# A nanobody against a plant peptidyl-prolyl cis-trans isomerase

Target, peptidyl-prolyl cis-trans isomerase from Mesangiospermae: MTSSSSRSSSGGEKVTASHILIKHQGSRRKASWKDPEGHVISNTTKDAAVSQLKSLREDIVSGKAKFEDVAATHSDCSSAKRGGDLGPFGKGQMQKPFEEATYALKVGEISDIVETDSGVHIIKRTA

Starting nanobody, numbered sequentially along the chain: EVQLVESGGGVVQPGGSLRLSCVASRIFVDEDIMAWYRQTPGNQRDWLATIGIGGGTTYADSVKGRFTVSRDNAKNTVYLQMNSLRPEDTALYYCRDHFGGYWGQGTLVTVSS

Predicted complex (target, then binder):
């Protein structure tokens, strides 16, 4: 759905990105669509989540797996149902570490591990 | 199975106030970018207000200063407080989650003298 926000926008440049989120026992919300009771998340250390996500990132970068397929299977974010696609967003809409990492990427780039209160992420900037 | 359920619409006089609610299920409102839109017959849905994951808010010029978006994370609910209502605010009001792209069913607000 589009909006006519251009006439009043206080946001700046928008970016478009996809991401993969792995939650862990330190996440603000210890549940997700794939773990509704949070049993797996509550027993996953941050280090384990980082290690898992590094392995998934290597599979993507090496061409063994597609970003969108990994997101759909493994991401704790609801965007998993859209292959990790977050759509366009501007400054002030994401958590700060996520925002900063995304804006620093060139289109097509995939970030290193990014930590937020939600969990650990890798981010692919698509526009 | 994400569901967004809006409520709080009704008939109000010009200058009046209403508070709309959007209760979410199967997502957390503080882990998505949540927004309010409205639609009049024959027109596209117009964006009104957004609340980001960290709580930052933005507004369309047409509603800035009159409408306030907020949320209650414990109730998994997003609100739109509408003050100084005008007849042109008459519309079907929708809640939307940005990441999943789901819409609620809408709640009707009628502002008439």
């Amino acid at each position: 759905m589009t909006s006519s926000s251009s006439r009043s926008s206080s946001g700046g440049e928008k970016v478009t990105a996809s991401h993969i989120l792995i939650k862990h026992q330190g996440s603000r919300r210890k549940a997700s669509w794939k773990d509704p009771e949070g049993h797996v998340i509550s027993n996953t250390t941050k280090d384990a989540a980082v290690s898992q996500l590094k392995s998934l990132r290597e599979d993507i970068v090496s061409g063994k797996a597609k970003f969108e397929d990994v997101a759909a299977t493994h991401s704790d974010c609801s965007s998993a149902k859209r292959g990790g696609d977050l759509g366009p967003f501007g400054k002030g809409q994401m958590q700060k570490p996520f925002e900063e990492a995304t804006y620093a990427l060139k289109v097509g780039e995939i970030s290193d591990i990014v930590e937020t209160d939600s969990g650990v992420h890798i981010i692919k900037r698509t526009a | 199975e994400v569901q967004l359920v809006e409520s709080g619409g009704g008939v109000v006089q010009p200058g009046g106030s209403l508070r709309l609610s959007c209760v979410a299920s199967r997502i957390f409102v503080d882990e998505d970018i949540m927004a309010w839109y409205r639609q009049t017959p024959g027109n596209q849905r117009d964006w009104l207000a957004t609340i980001g994951i960290g709580g930052g808010t933005t507004y369309a010029d047409s509603v800035k200063g009159r409408f306030t978006v907020s949320r209650d994370n414990a109730k998994n609910t997003v609100y739109l407080q509408m003050n100084s209502l005008r007849p042109e605010d008459t519309a079907l009001y929708y809640c939307r989650d940005h990441f999943g792209g789901y819409w609620g069913q809408g709640t009707l607000v009628t502002v008439s003298s």

All structures here are computed, and every statement about binding is a prediction from them rather than a measurement.

## Around the three binding loops

Problem: What happens when the starting design, our template, takes Phe28Leu + Asp30Glu in CDR1 and Ile53Arg in CDR2?

Solution: Binding is predicted to be greatly impaired. In the template, binder Phe28 rests against target Arg29 and Ala31, Asp30 forms salt bridges with target Arg28 and Arg29, and Ile53 lies against target Gln95. The candidate cannot be placed reliably, so we cannot tell which contact gives way.

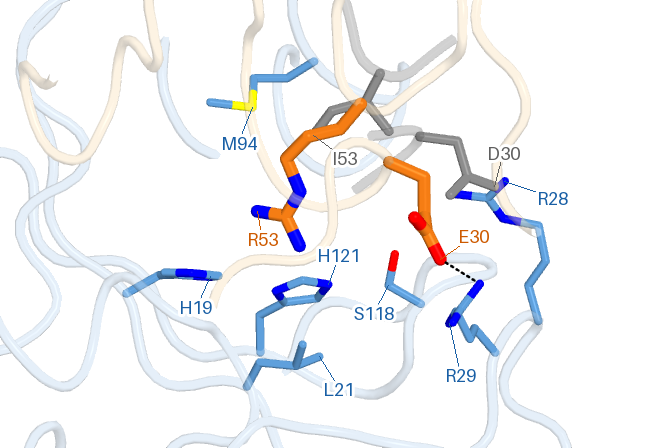
Ile53Arg and Asp30Glu near target Arg28, Arg29 and Met94, with old side chains gray, new ones orange and target residues blue. These views use one predicted model apiece and draw its polar contacts as dashes; the text counts only contacts that most of the models share.

Problem: How does Glu31Asp + Phe99Gln, in CDR1 and CDR3, compare?

Solution: It comes out far behind in the prediction. Binder Asp31 keeps the salt bridge to target Lys23. Gln99 still meets target Cys77 and Leu86 but loses Met94, and the backbone hydrogen bonds from binder 98 and 99 to target Arg82 disappear. A polar amide probably suits this greasy patch poorly, though Asp31 may share the blame.

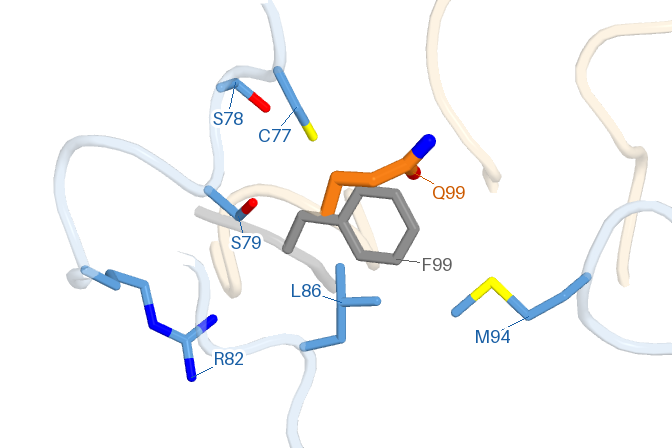
Phe99Gln among target Cys77, Arg82, Leu86 and Met94.

Problem: What about Phe28Leu + Thr58Lys + Phe99Val, one substitution in each loop?

Solution: Predicted binding is essentially unchanged, and the template stays. The nanobody shifts: its Leu28 keeps target Arg29 but loses Ala31, while Lys58 only grazes target Gln93. Val99 gives up target Cys77 and Met94 but meets Ser79, retaining Leu86 and the bond to Arg82. Neither phenylalanine appears indispensable, perhaps because new packing by binder Asp30 compensates.

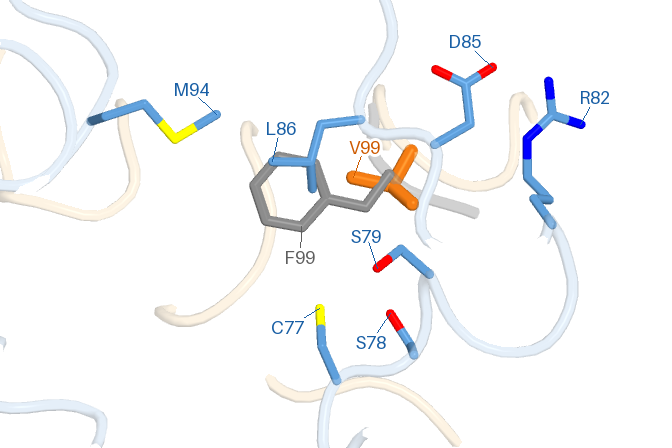
Phe99Val beside target Ser79, Arg82 and Leu86.

Problem: Where does Phe28Ile + Ile53Tyr + His98Arg leave us?

Solution: The modelled interaction gets weaker. Binder Tyr53 adds packing with target Met94 and a hydrogen bond to Ser118, and Arg98 preserves the histidine's bonds. But the nanobody moves, Ile28 misses target Ala31, Ile33 leaves target Gln93, and Phe99 loses its bond to target Arg82. These losses may outweigh the gains.

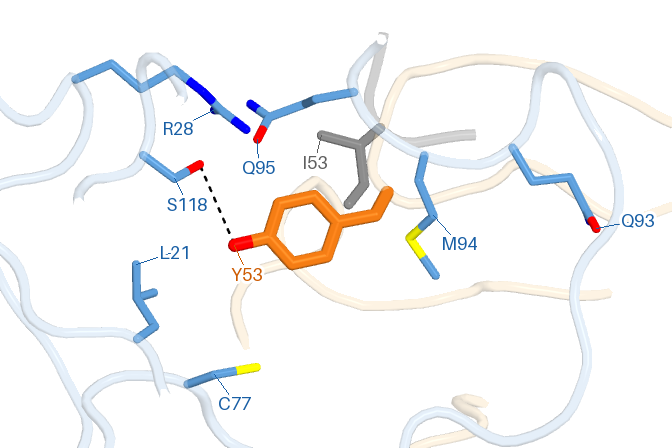
Ile53Tyr near target Gln93, Met94, Gln95 and Ser118.

Problem: Consider Glu31Tyr in CDR1 with His98Tyr + Phe99Leu in CDR3. What follows?

Solution: Predicted binding falls sharply, and no dependable complex emerges. Tyrosine lacks the charge with which binder Glu31 pairs with target Lys23. That is a plausible cost, but it cannot be separated from changing both CDR3 residues beside target Arg82 and Leu86.

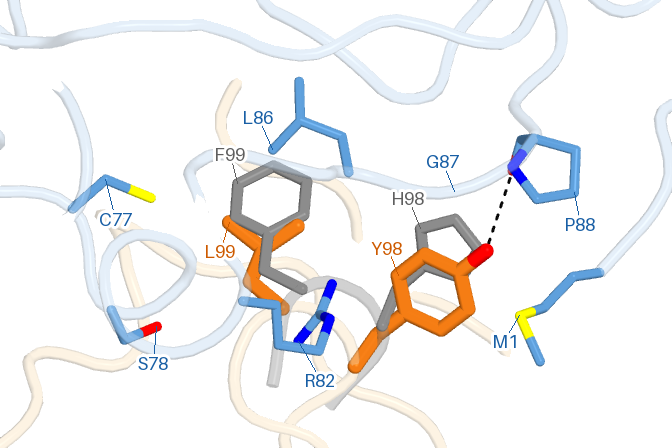
Phe99Leu and His98Tyr near target Cys77, Arg82 and Leu86.

Problem: What do two serines do, Asp32Ser + Ile53Ser in CDR1 and CDR2?

Solution: They are predicted to improve binding, and this candidate becomes the template. Binder 32 only brushes target Ser78, before and after. Ser53 trades packing on target Gln95 for an extra hydrogen bond to the Gln93 backbone. Binder Gly54, Gly56 and Arg26 gain backbone bonds to target Gln93, Gly92 and Trp33, respectively. Closer backbone pairing may help, though neither serine is tested alone.

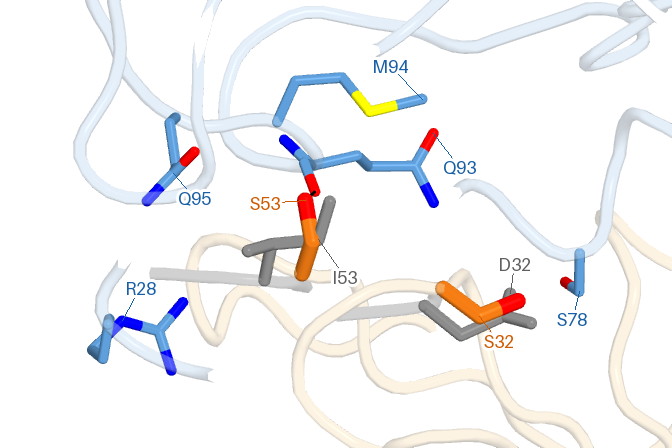
Ile53Ser and Asp32Ser with target Ser78, Gln93 and Gln95.

Problem: How does this template respond to Phe28Ile + Glu31Asp + Phe99Leu?

Solution: The candidate falls far behind in the prediction, with no trustworthy placement. Each substitution keeps the chemical class but reduces size. Binder Phe99 had spanned target Cys77, Ser79, Leu86 and Met94, yet valine was tolerated there earlier, so size at 99 alone is a poor explanation.

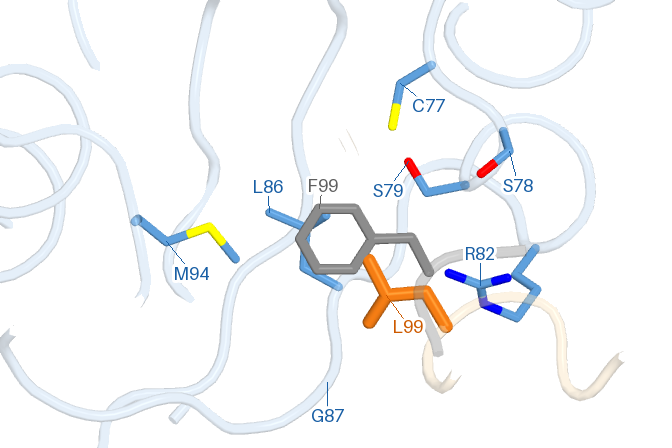
Phe99Leu among target Cys77, Ser79, Leu86 and Met94.

## CDR2 and the flanking loops

Problem: What comes of Asp30Glu + Ser53Phe + Gly54Tyr, which puts two rings in CDR2?

Solution: The modelled interaction becomes much weaker. Binder Phe53 packs along target Gln93, Met94 and Gln95, and Tyr54 reaches target Lys96. However, binder 54 and 56 lose their backbone pairing with target Gln93 and Gly92, and Glu30 loses the salt bridge to target Arg28. Added bulk apparently cannot replace those polar contacts.

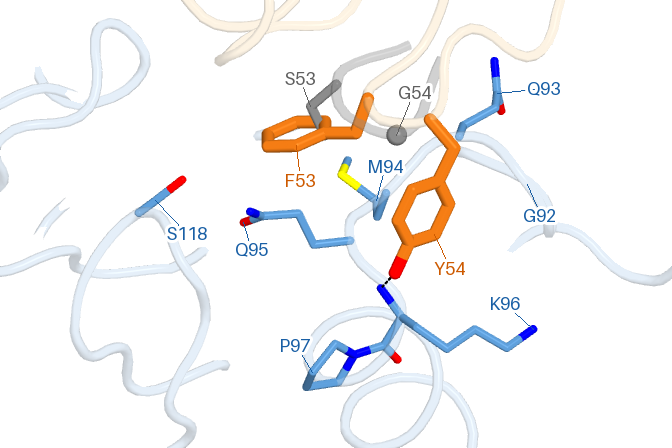
Ser53Phe and Gly54Tyr along target Gln93, Met94, Gln95 and Lys96.

Problem: And Phe28Leu + Gly54Thr + Tyr102Phe, spread across the three loops?

Solution: A large loss of binding is predicted, and the docking is uncertain. Branched threonine might disturb the backbone pairing of binder 54 with target Gln93. The candidate also removes the hydroxyl of binder Tyr102, which lies against target Lys81, and the ring at 28, so the cause remains open.

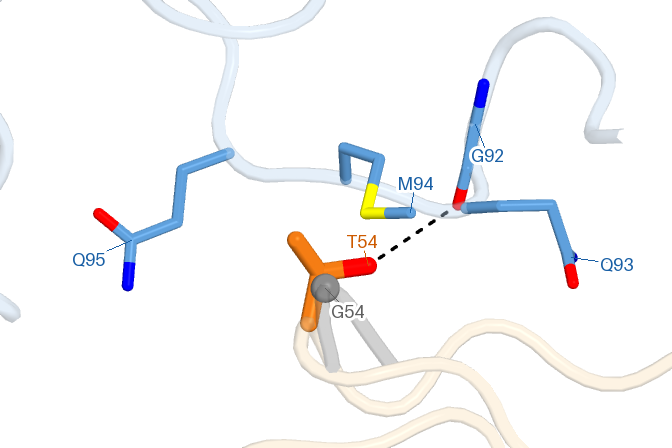
Gly54Thr beside target Gly92, Gln93 and Met94.

Problem: How does Phe28Ile + Asp30Glu in CDR1 fare with Gly101Leu in CDR3?

Solution: It trails far behind in the prediction, without a credible binding position. Binder Gly101 sat at the fringe of target Lys81 and Arg82, where leucine may not fit. Every candidate with Glu30 has also fared badly, suggesting that aspartate's shorter reach suits target Arg28 and Arg29.

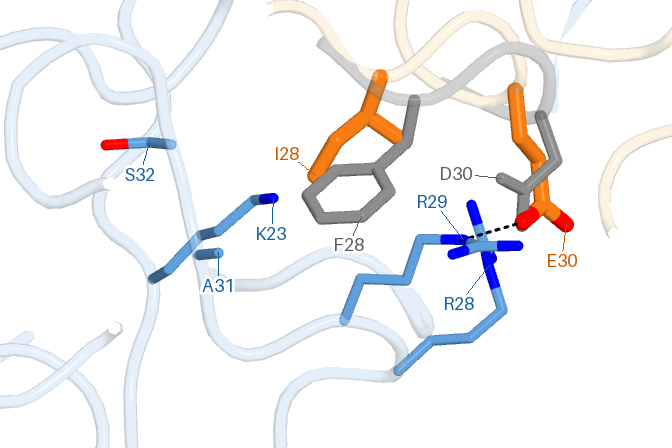
Phe28Ile and Asp30Glu near target Arg28, Arg29 and Ala31.

Problem: What is the effect of Gly52Thr + Thr58Glu in CDR2 with Gly100Trp in CDR3?

Solution: Together they are predicted to impair binding severely, and the model finds no convincing arrangement. Binder Thr58 had no stable contact, and Gly52 only skimmed target Gln93. Gly100, however, bonded through its backbone to Ser78 in a target helix, an approach that tryptophan could obstruct.

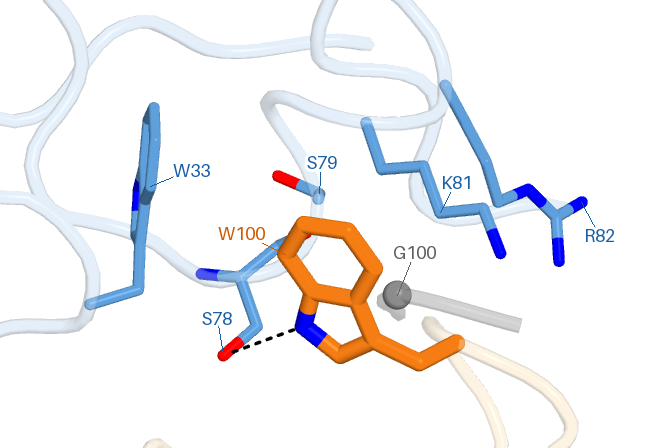
Gly100Trp near target Trp33, Ser78, Lys81 and Arg82.

Problem: Now take Asp30Trp + Gly52Tyr + Gly100Ser. Which way does it go?

Solution: Modelled binding is far weaker, with the placement unresolved. Tryptophan at binder 30 cannot form salt bridges with target Arg28 and Arg29. Replacing the glycines near target Gln93 and Ser78 may also restrict the loops, but no contacts are available to confirm this.

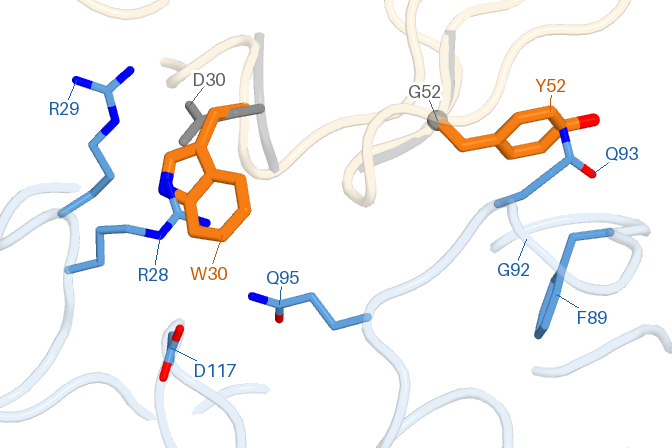
Gly52Tyr and Asp30Trp laid onto the template's pose, near target Arg28, Arg29 and Gln93.

## CDR3 and its neighbours

Problem: What does Gly56Arg in CDR2 do alongside Arg96Lys + His98Leu in CDR3?

Solution: This candidate comes out ahead in the prediction and becomes the template. Binder Arg56 packs against target Gly92 in place of a backbone bond, and Gly54 loses its bond to target Gln93. Binder 96 has no lasting contact either way, while Leu98 keeps the backbone bond to target Arg82. The contacts do not explain the gain.

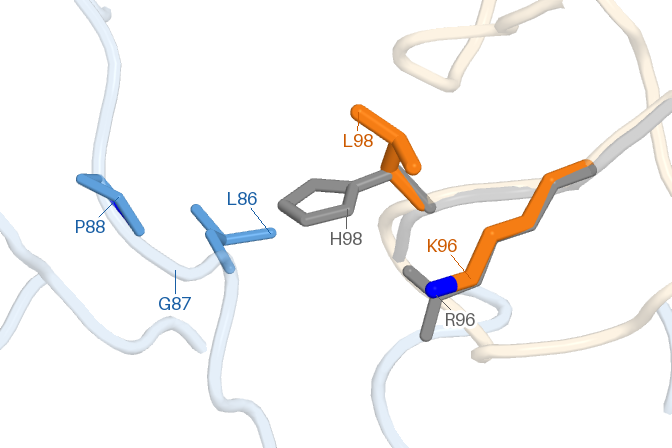
His98Leu and Arg96Lys with target Leu86, Gly87 and Pro88.

Problem: Consider three modest substitutions, Ile27Gly + Thr57Ser + Gly100Ala, one per loop. What results?

Solution: Predicted binding drops steeply. Binder Gly27 loses isoleucine's light contact with target Trp33 and Ser78, and 57 stays off the interface. Ala100 loses the bond to target Ser78. The nanobody shifts, separating its Arg26 from target Trp33 and its Asp30 from target Arg28. Even a methyl group at 100 may be too much, although Gly27 could also loosen CDR1.

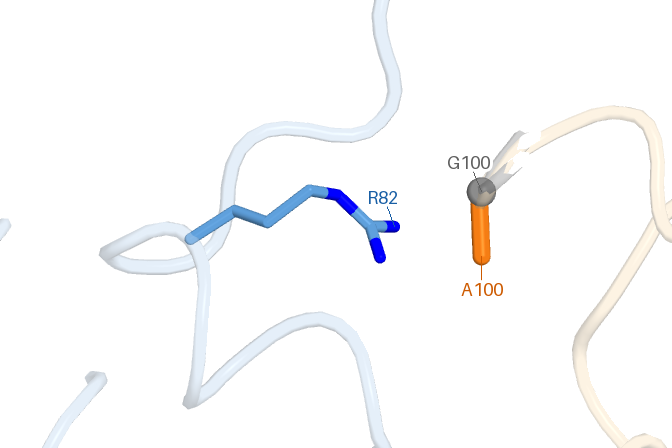
Gly100Ala beside target Arg82, with the old binder laid onto the new pose.

## CDR1 and the tip of CDR2

Problem: How does Phe28Asp + Ser53Ile + Gly54Ala compare with the template?

Solution: The combination is predicted to impair binding. Binder Asp28 gains salt bridges with target Lys23 and Arg29 but loses Ala31. Ile53 exchanges serine's extra hydrogen bonds for packing on target Met94 and Gln95, and Ala54 restores backbone pairing with target Gln93. The contacts look favorable and leave the loss unexplained, though crowding another acid beside binder Asp30 and Glu31 could be costly.

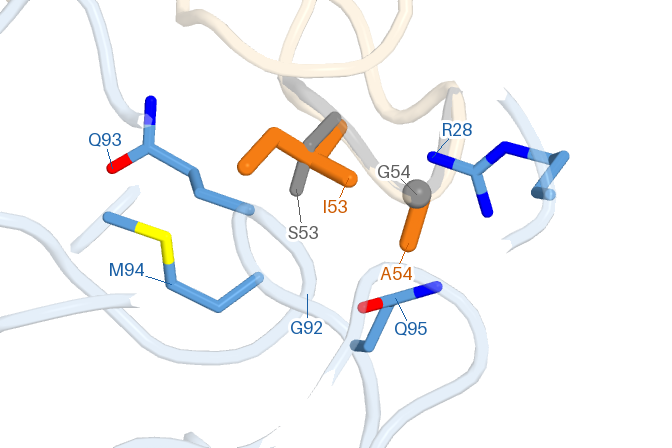
Ser53Ile and Gly54Ala along target Gly92, Gln93, Met94 and Gln95.

Problem: What about Ser53Tyr + Gly100Leu, enlarging CDR2 and CDR3 together?

Solution: The prediction puts it far behind and yields no reliable complex. Tyrosine cannot be assumed to keep binder Ser53's bonds to target Gln93 and Gln95. Leucine may block the approach of binder 100 to target Ser78, consistent with every other replacement of that glycine.

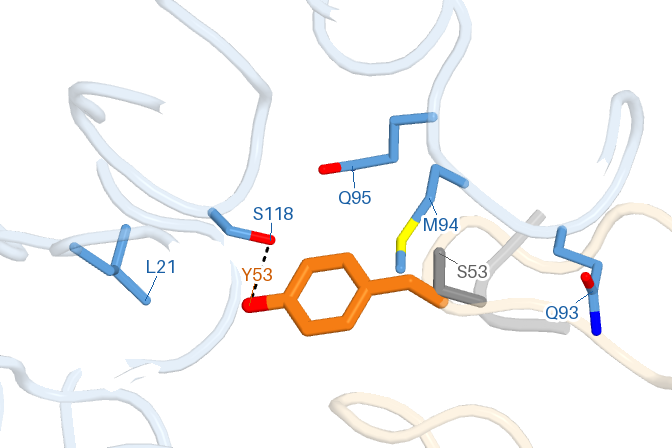
Ser53Tyr near target Gln93, Met94, Gln95 and Ser118.

Problem: What happens with Arg26Ile + Ser53Ile + Gly54Ala?

Solution: The modelled interaction gets stronger, and these substitutions are kept. Binder Ile26 packs against target Trp33, replacing arginine's hydrogen bonds there and its contact with Pro36. Ile53 again covers target Met94 and Gln95, and Ala54 pairs with target Gln93. The same CDR2 pair came out behind with Phe28Asp, so the difference lies in CDR1. A hydrophobic partner for the tryptophan may help, as may retaining Phe28.

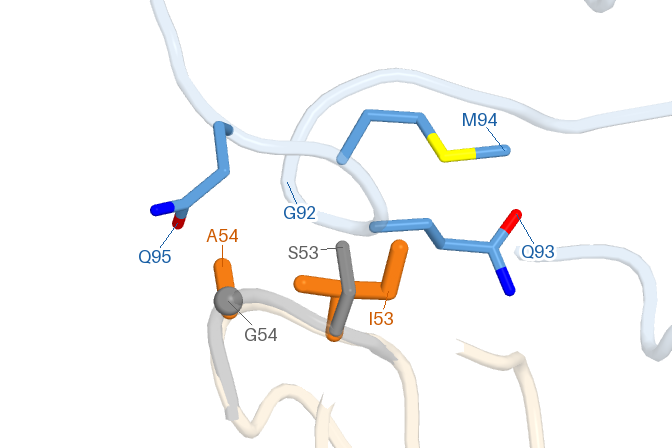
Ser53Ile and Gly54Ala with target Gly92, Gln93, Met94 and Gln95.

## What this target wants from a binder

The best design carries Arg26Ile + Asp32Ser + Gly54Ala + Gly56Arg + Arg96Lys + His98Leu, with 53 back to isoleucine. It is predicted to bind far better than the start, with a confidently modelled interface.

Its sequence: EVQLVESGGGVVQPGGSLRLSCVASIIFVDESIMAWYRQTPGNQRDWLATIGIAGRTTYADSVKGRFTVSRDNAKNTVYLQMNSLRPEDTALYYCKDLFGGYWGQGTLVTVSS

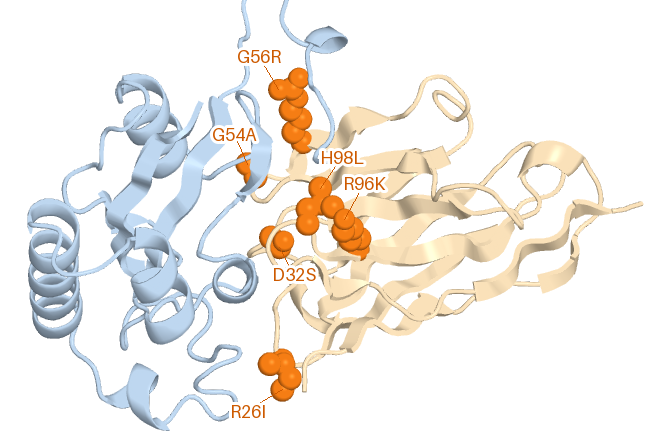
The whole final complex, with the target pale blue, the binder pale orange and side chains that differ from the start as orange spheres.

Because substitutions came in groups, these preferences are inferences. In CDR1, the predictions favor binder Asp30 and Glu31 facing target Arg28, Arg29 and Lys23. Hydrophobic side chains flank these acids: Ile26 against target Trp33, and Phe28 against target Arg29 and Ala31.

In CDR2, they favor backbone pairing with target Gln93, with isoleucine or serine at binder 53 and alanine or glycine at 54. Binder Arg56 fits at the edge, against target Gly92 and bonded to the Lys91 backbone.

In CDR3, they favor a hydrophobic residue at binder 99, with phenylalanine covering target Cys77, Leu86 and Met94 most fully. The backbones of Leu98 and Phe99 hold target Arg82, and that of Gly100 holds target Ser78.

The predictions argue against changing the length or charge of the acids at binder 30 and 31, placing rings or arginine at 53, adding bulk at 52 or 54, making 99 polar, or giving 100 a side chain.